The target was cytochrome c from Pricia antarctica, possibly a single domain of it.

Target sequence: MERGSEIYSDFCVTCHLPNGEGAGGTFPPLAGADYLMENREASIRGVKYGQQQEIVVNGETYTTAMPNPRLEDEEIADVMNYILNSWGNASEDIVTLEEVEGITEE

Starting nanobody, numbered sequentially along the chain rather than by an antibody scheme: QVQLQESGGGLVQAGGSLRLSCAVSGSYYIIFFLDWYRQAPGKQRELVASLYIGGRTSYADSVKGRFTITRDNAKNTVYLQMNSLKPEDTAVYYCHAEGYDDSGDGKLYHYWGQGTQVTVSS

In silico complex, binder last:
Amino acid sequence: MERGSEIYSDFCVTCHLPNGEGAGGTFPPLAGADYLMENREASIRGVKYGQQQEIVVNGETYTTAMPNPRLEDEEIADVMNYILNSWGNASEDIVTLEEVEGITEE
Amino acid sequence: QVQLQESGGGLVQAGGSLRLSCAVSGSYYIIFFLDWYRQAPGKQRELVASLYIGGRTSYADSVKGRFTITRDNAKNTVYLQMNSLKPEDTAVYYCHAEGYDDSGDGKLYHYWGQGTQVTVSS
Repeated sequence: MERGSEIYSDFCVTCHLPNGEGAGGTFPPLAGADYLMENREASIRGVKYGQQQEIVVNGETYTTAMPNPRLEDEEIADVMNYILNSWGNASEDIVTLEEVEGITEE
Repeated sequence: QVQLQESGGGLVQAGGSLRLSCAVSGSYYIIFFLDWYRQAPGKQRELVASLYIGGRTSYADSVKGRFTITRDNAKNTVYLQMNSLKPEDTAVYYCHAEGYDDSGDGKLYHYWGQGTQVTVSS
């Protein structure tokens, strides 16, 4: 959590904002986001490799590309655990290094 | 449109130091990364150092402890301080930026400088 929050502040907050609220129509929310909670593998893949494809979050379509933040797999696990358990989000399944290592670009 | 202009390259003896500069100009919405890449003749271009929007830096293993990337926001300029140079550091060094331009189209763009030659003699 502590390392995950630092990573979020360094790499994610510019677009997704401090409370995970996003910028409607441009940058999707992470707080209370159905896509995030329903598409764990795809969400981790997006952080690991970037996200170029159109997605729907809470009924809104987002087409803005997300850059590859160039994080190590351990850092991806840390930030994903922060995101999945912040701003009212809750996940009982901890993202592990092994899970991140096993996710491929496609 | 972002323009990147490198300077500071040259010939230096092994063990010496150089500081490269990359002036960032033009218009943009957000730049996530300001990077230095290098390309030796006959080799693929490789990432050398990165400066992330949040201020974090990272380095290729081959240059860790010898190279330092910094930014002067007042001059809108990125530097690469290269110490303890080795002949294998000889390459054209390129400044690179990745981000969103000011068009609002949501696409990620890559901007490249023209490169500056660094030659390290033994």

All structures and binding effects here were computed rather than measured, and may be mistaken.

The first step made the binder substitutions Ile53→Leu/Tyr100→Thr, which lowered the predicted affinity. In the parent sequence (the best design so far, here the starting one), Ile53 in CDR2 rested against the target's Thr14. Tyr100 in CDR3 lay against the target's Phe27 and Thr64 and hydrogen-bonded to its Ala65 backbone. Threonine probably lacked that reach, but the variant had no reliable pose, and neither substitution could be singled out.

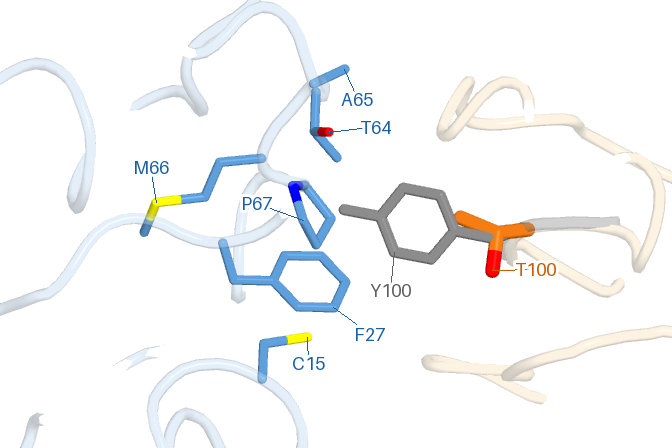
Tyr100→Thr laid onto the parent's pose near target Phe27, Thr64 and Ala65, with the old side chain gray, the new one orange and target residues blue. Each close-up shows one of several predicted models, with close polar atoms joined by dashes; the text counts only contacts that most of the models share.

Bearing Ile30→Met/Ile53→Thr, the binder was predicted to bind with about unchanged strength. Both positions still touched the target's Thr14, and the longer Met30 in CDR1 also reached its Cys15 and Phe27. The binder's Tyr52, however, lost a hydrogen bond to the backbone of target Arg70, perhaps offsetting the gain. The parent was kept.

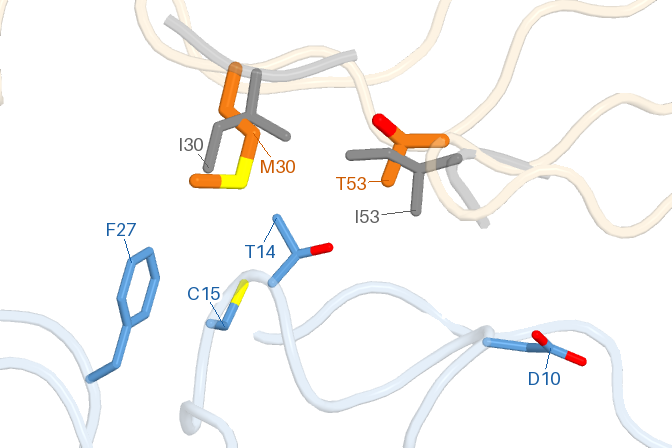
Ile30→Met/Ile53→Thr with target Thr14, Cys15 and Phe27.

For Phe33→His/Ser50→Pro, computed affinity was essentially unaltered. Histidine in CDR1 preserved the ring contact with the target's Pro69 and Arg70 and added a hydrogen bond to its Asn68 backbone. Proline in CDR2 could not replace serine's hydrogen bond to Arg70, and the binder's Glu98 lost its salt bridge to that arginine. Gains and losses may have cancelled, and the parent stayed.

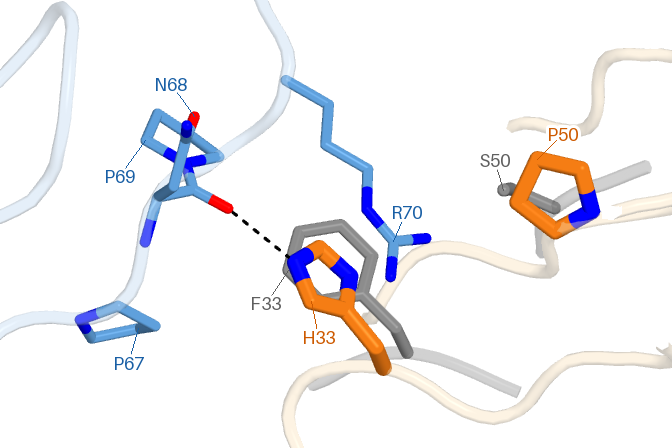
Phe33→His/Ser50→Pro with target Asn68, Pro69 and Arg70.

Engineered into the parent sequence, Gly106→Ser/Leu108→Thr loosened predicted binding. In CDR3, Gly106 had made a backbone-to-backbone hydrogen bond with the target's Ala65, while Leu108 covered its Ala65 and Pro67. A smaller, more polar threonine may have suited that nonpolar patch poorly, though no dependable pose emerged to show it.

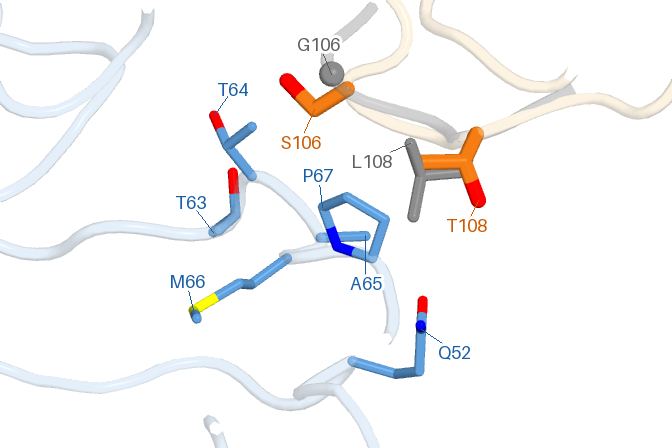
Gly106→Ser/Leu108→Thr near target Ala65 and Pro67.

As a result of Phe33→Gln/Tyr100→Asn, modelled affinity decreased sharply. The variant could not be placed with confidence. Two aromatic rings, one against the target's Pro69 and Arg70 and one against its Phe27 and Thr64, had become polar amides, plausibly removing packing from two loops at once.

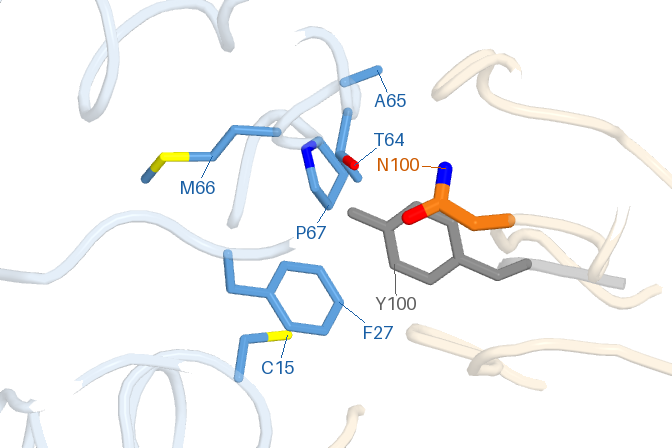
Tyr100→Asn near target Phe27, Thr64 and Ala65.

Our calculations indicated that Ile30→Met/Tyr52→Asn favored complex formation. Met30 retained contact with the target's Thr14 and added its Phe27. In CDR2, Tyr52 had leaned on target Phe11 and Arg70 and bonded to the Arg70 backbone. Asn52 instead bonded to the backbone of target Asp10, while the binder's Gly54 lost its own bond there. Met30 had appeared earlier without a net gain, which hinted at a role for Asn52, but neither was tested alone. Both were carried forward as the new parent sequence.

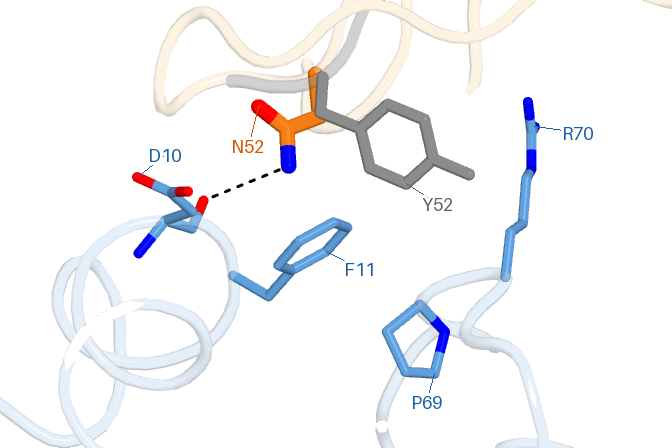
Tyr52→Asn with target Asp10, Phe11 and Arg70.

The next step was Tyr100→Glu/Leu108→Ile. Relative to the new parent, predicted affinity was greatly lowered, and no trustworthy pose was found. Glutamate put a charge where a ring had met the target's Phe27, a likely poor fit. Isoleucine's different branching may also have disturbed the contact with target Ala65 and Pro67.

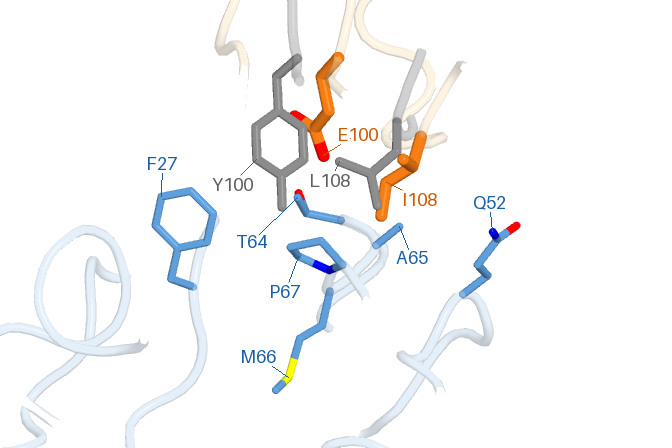
Tyr100→Glu/Leu108→Ile near target Phe27, Thr64, Ala65 and Pro67.

With Phe33→Asn/Gly106→Ser, the binder was expected to bind far less strongly. Its pose was unresolved, so the cause was uncertain. Like glutamine before it, asparagine offered no ring to lay against the target's Pro69 and Arg70. Serine again replaced the glycine that had paired with the backbone of target Ala65.

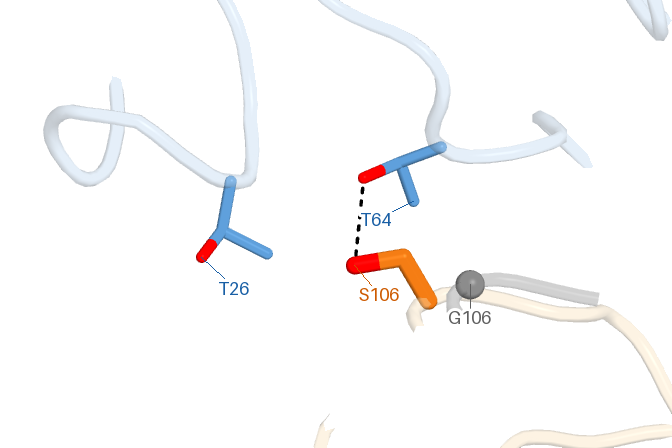
Gly106→Ser near target Thr26 and Thr64.

Under Ser50→Asp/Leu108→Phe, predicted affinity was compromised. Asp50 turned a hydrogen bond with the target's Arg70 into a salt bridge, but the binder's Asp35 and Glu98 already served that arginine, so a third acid may have crowded like charges together. Phe108 kept leucine's contact with target Pro67 but lost the one with Ala65.

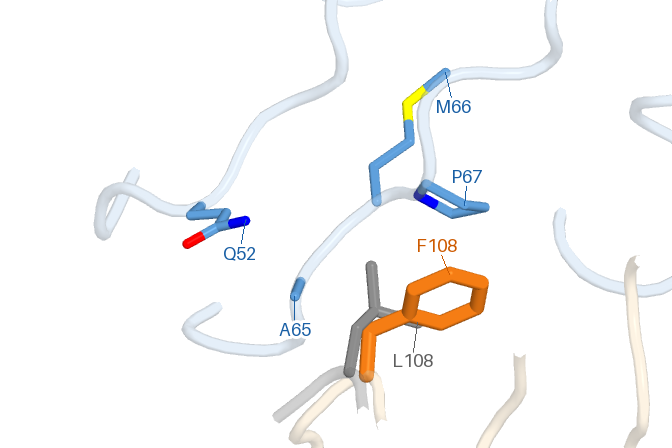
Leu108→Phe with target Ala65 and Pro67.

Introducing Arg56→Trp/Tyr100→Ile weakened modelled binding. Tryptophan in CDR2 still lay against the target's Asp10 and Phe11 but forfeited arginine's salt bridges to its Asp10 and Glu75. Ile100 only grazed target Thr64 and Ala65, without tyrosine's hydrogen bond or Phe27 contact. The binder's Tyr29, Met30 and Asn52 also lost contacts, suggesting that the disturbance had spread.

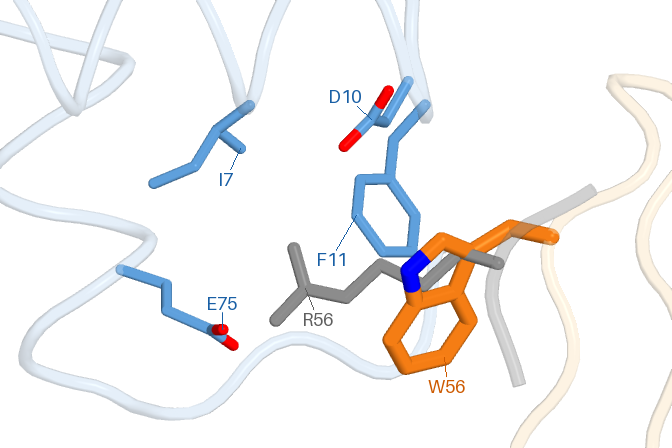
Arg56→Trp with target Asp10, Phe11 and Glu75.

Following Phe32→Trp/Ile53→Leu, computed affinity decreased. Trp32 in CDR1 kept the contact with the target's Pro67 and added its Phe11, while Leu53 stayed against target Thr14. These contacts did not explain the decline.

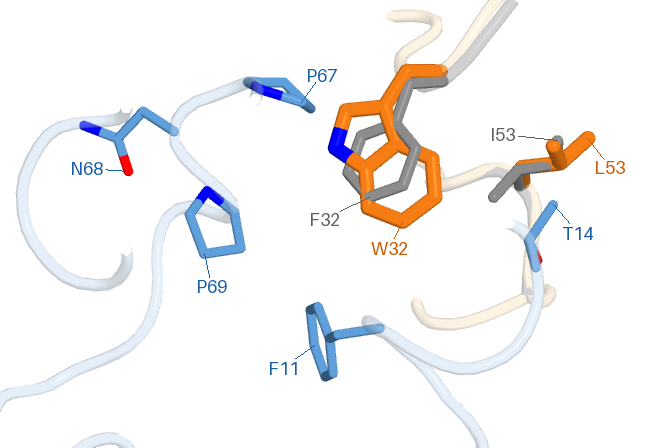
Phe32→Trp/Ile53→Leu with target Phe11, Thr14 and Pro67.

The calculations indicated that Ser50→Arg/Gly106→Ser strongly disfavored the complex, leaving no credible pose. Arginine put a bulky positive group where serine had hydrogen-bonded to the target's Arg70, so repulsion was plausible. Ser106 had also featured in two earlier setbacks, though never alone, and could have shared the blame.

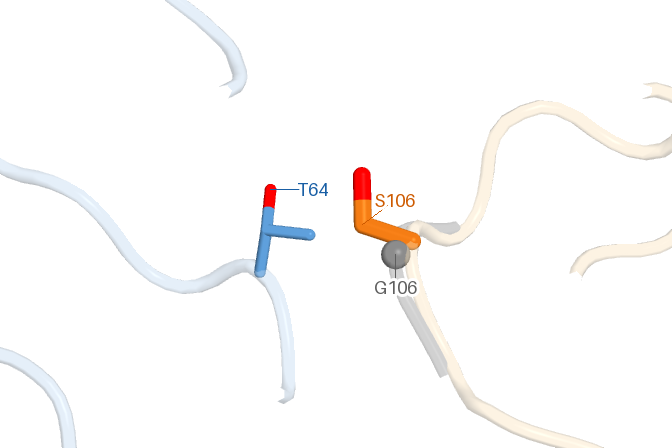
Gly106→Ser near target Thr64.

Then came Tyr29→Asp/Gly106→Tyr, which greatly raised the predicted affinity. Asp29 in CDR1 gave up tyrosine's contact with the target's Phe27 and found no lasting partner. Tyr106 kept the backbone bond to target Ala65 and spread its ring over Thr26, Phe27 and Thr64, so glycine was evidently not required there. The binder's Phe32 and Phe33 gained contact with target Phe11, and Phe32 also with Cys15. Meanwhile, its Asn52 lost the bond to the Asp10 backbone, and its Arg56 lost the Asp10 salt bridge and Phe11 contact. The added aromatic packing was the likeliest source of the gain, although it was not isolated. Both substitutions entered the parent sequence.

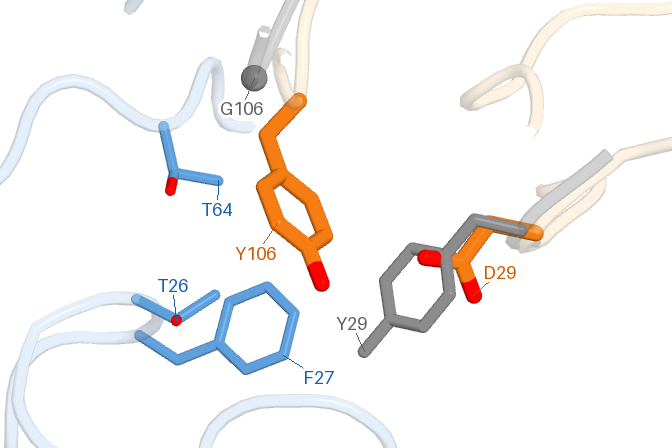
Tyr29→Asp/Gly106→Tyr with target Thr26, Phe27 and Thr64.

Carrying Phe33→Leu/Glu98→Gln, the binder was predicted to bind much more weakly than this parent, and its placement was uncertain. Phe33 had by now spanned the target's Phe11, Asn68, Pro69 and Arg70, and leucine may have been unable to mimic its flat face. Glutamine in CDR3 lacked the charge for a salt bridge to target Arg70.

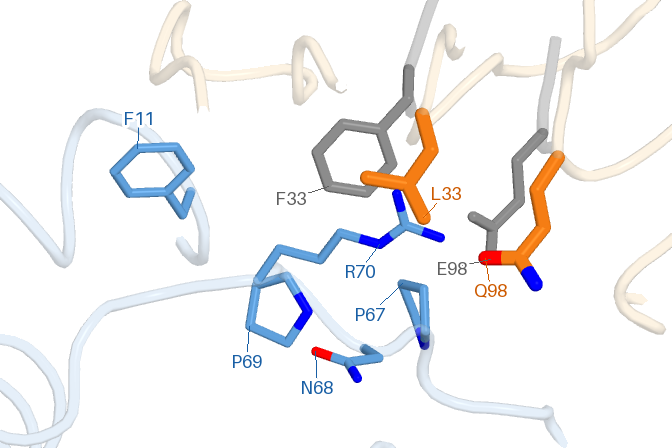
Phe33→Leu/Glu98→Gln near target Phe11, Pro69 and Arg70.

For Ile53→Lys/Gly54→Tyr, modelled affinity was severely compromised. Isoleucine had nestled against the target's Phe11 and Thr14, whereas lysine merely brushed Thr14. Tyr54 touched target Asp10, Phe11 and Thr14 and hydrogen-bonded to Thr14, but lost glycine's backbone bond to Asp10. Although the binder's Arg56 regained Phe11, its Met30 lost Cys15 and Phe27 and its Phe32 lost Phe11. The added bulk in CDR2 may have displaced CDR1.

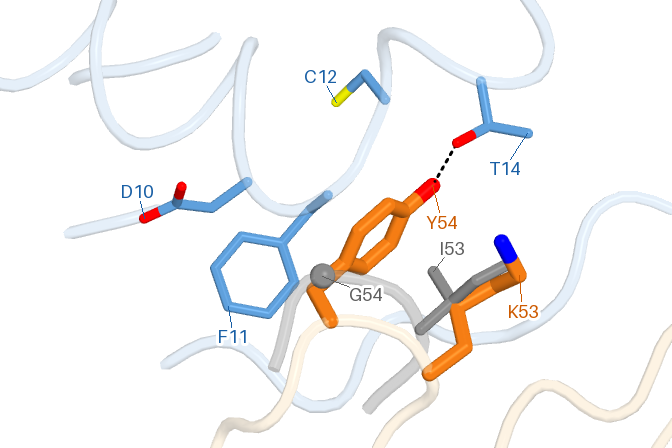
Ile53→Lys/Gly54→Tyr with target Asp10, Phe11 and Thr14.

Built into the same parent, Ile53→Trp/Glu98→Asp greatly loosened predicted binding. Trp53 left the target's Thr14, lay against its Phe11, Pro67 and Pro69, and bonded to the Phe11 backbone. The binder's Arg56 again gained Phe11, while Met30 and Phe32 shed the same contacts as in the preceding step. Asp98 kept its charge but, one carbon shorter, scarcely reached target Arg70. Crowding, the lost salt bridge or both could have been responsible.

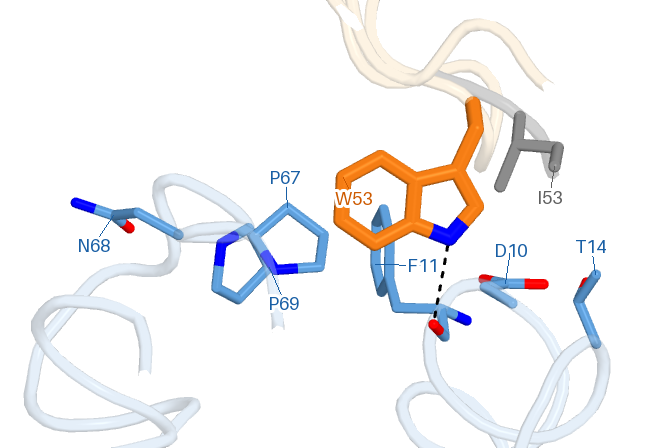
Ile53→Trp with target Phe11, Thr14, Pro67 and Pro69.

The best design overall carried Tyr29→Asp/Ile30→Met/Tyr52→Asn/Gly106→Tyr. It was predicted to bind far better than the starting nanobody, with moderate confidence in the modelled interface.

Final sequence: QVQLQESGGGLVQAGGSLRLSCAVSGSYDMIFFLDWYRQAPGKQRELVASLNIGGRTSYADSVKGRFTITRDNAKNTVYLQMNSLKPEDTAVYYCHAEGYDDSGDYKLYHYWGQGTQVTVSS

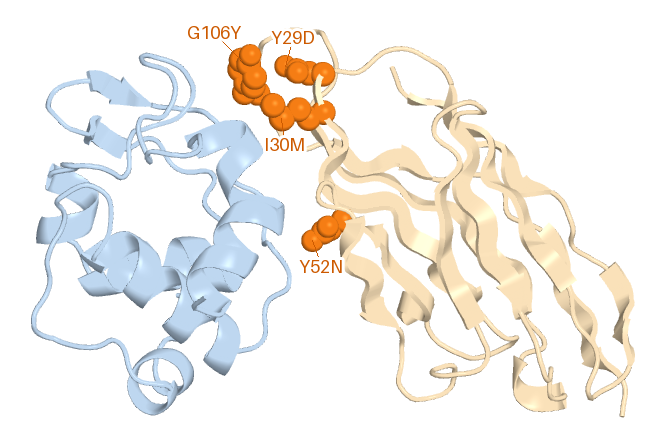
The whole final complex, with the target pale blue, the binder pale orange and side chains that differ from the start shown as orange spheres.

For this target, the predictions favored tyrosines at binder positions 100 and 106, covering the target's Phe27 and Thr64 and bonding to its Ala65 backbone, with Leu108 over its Ala65 and Pro67. Around the target's Phe11, Thr14 and Cys15, they favored moderately sized nonpolar side chains: Met30, Phe32 and Ile53. Position 33 appeared to need a ring against target Pro69 and Arg70, with histidine tolerated. Arg70 was best met by the binder's Asp35, the long acid Glu98 and a small, neutral Ser50. The target's acidic Asp10 and Glu75 suited Asn52, the backbone of Gly54, and a positive Arg56.

The predictions disfavored designs that removed the ring at 33 or 100, charged position 50, enlarged 32, 53 or 54, shortened or neutralized Glu98, replaced Arg56 or Leu108, or put serine at 106. Because every substitution was tested in a pair, each of these preferences remained an inference.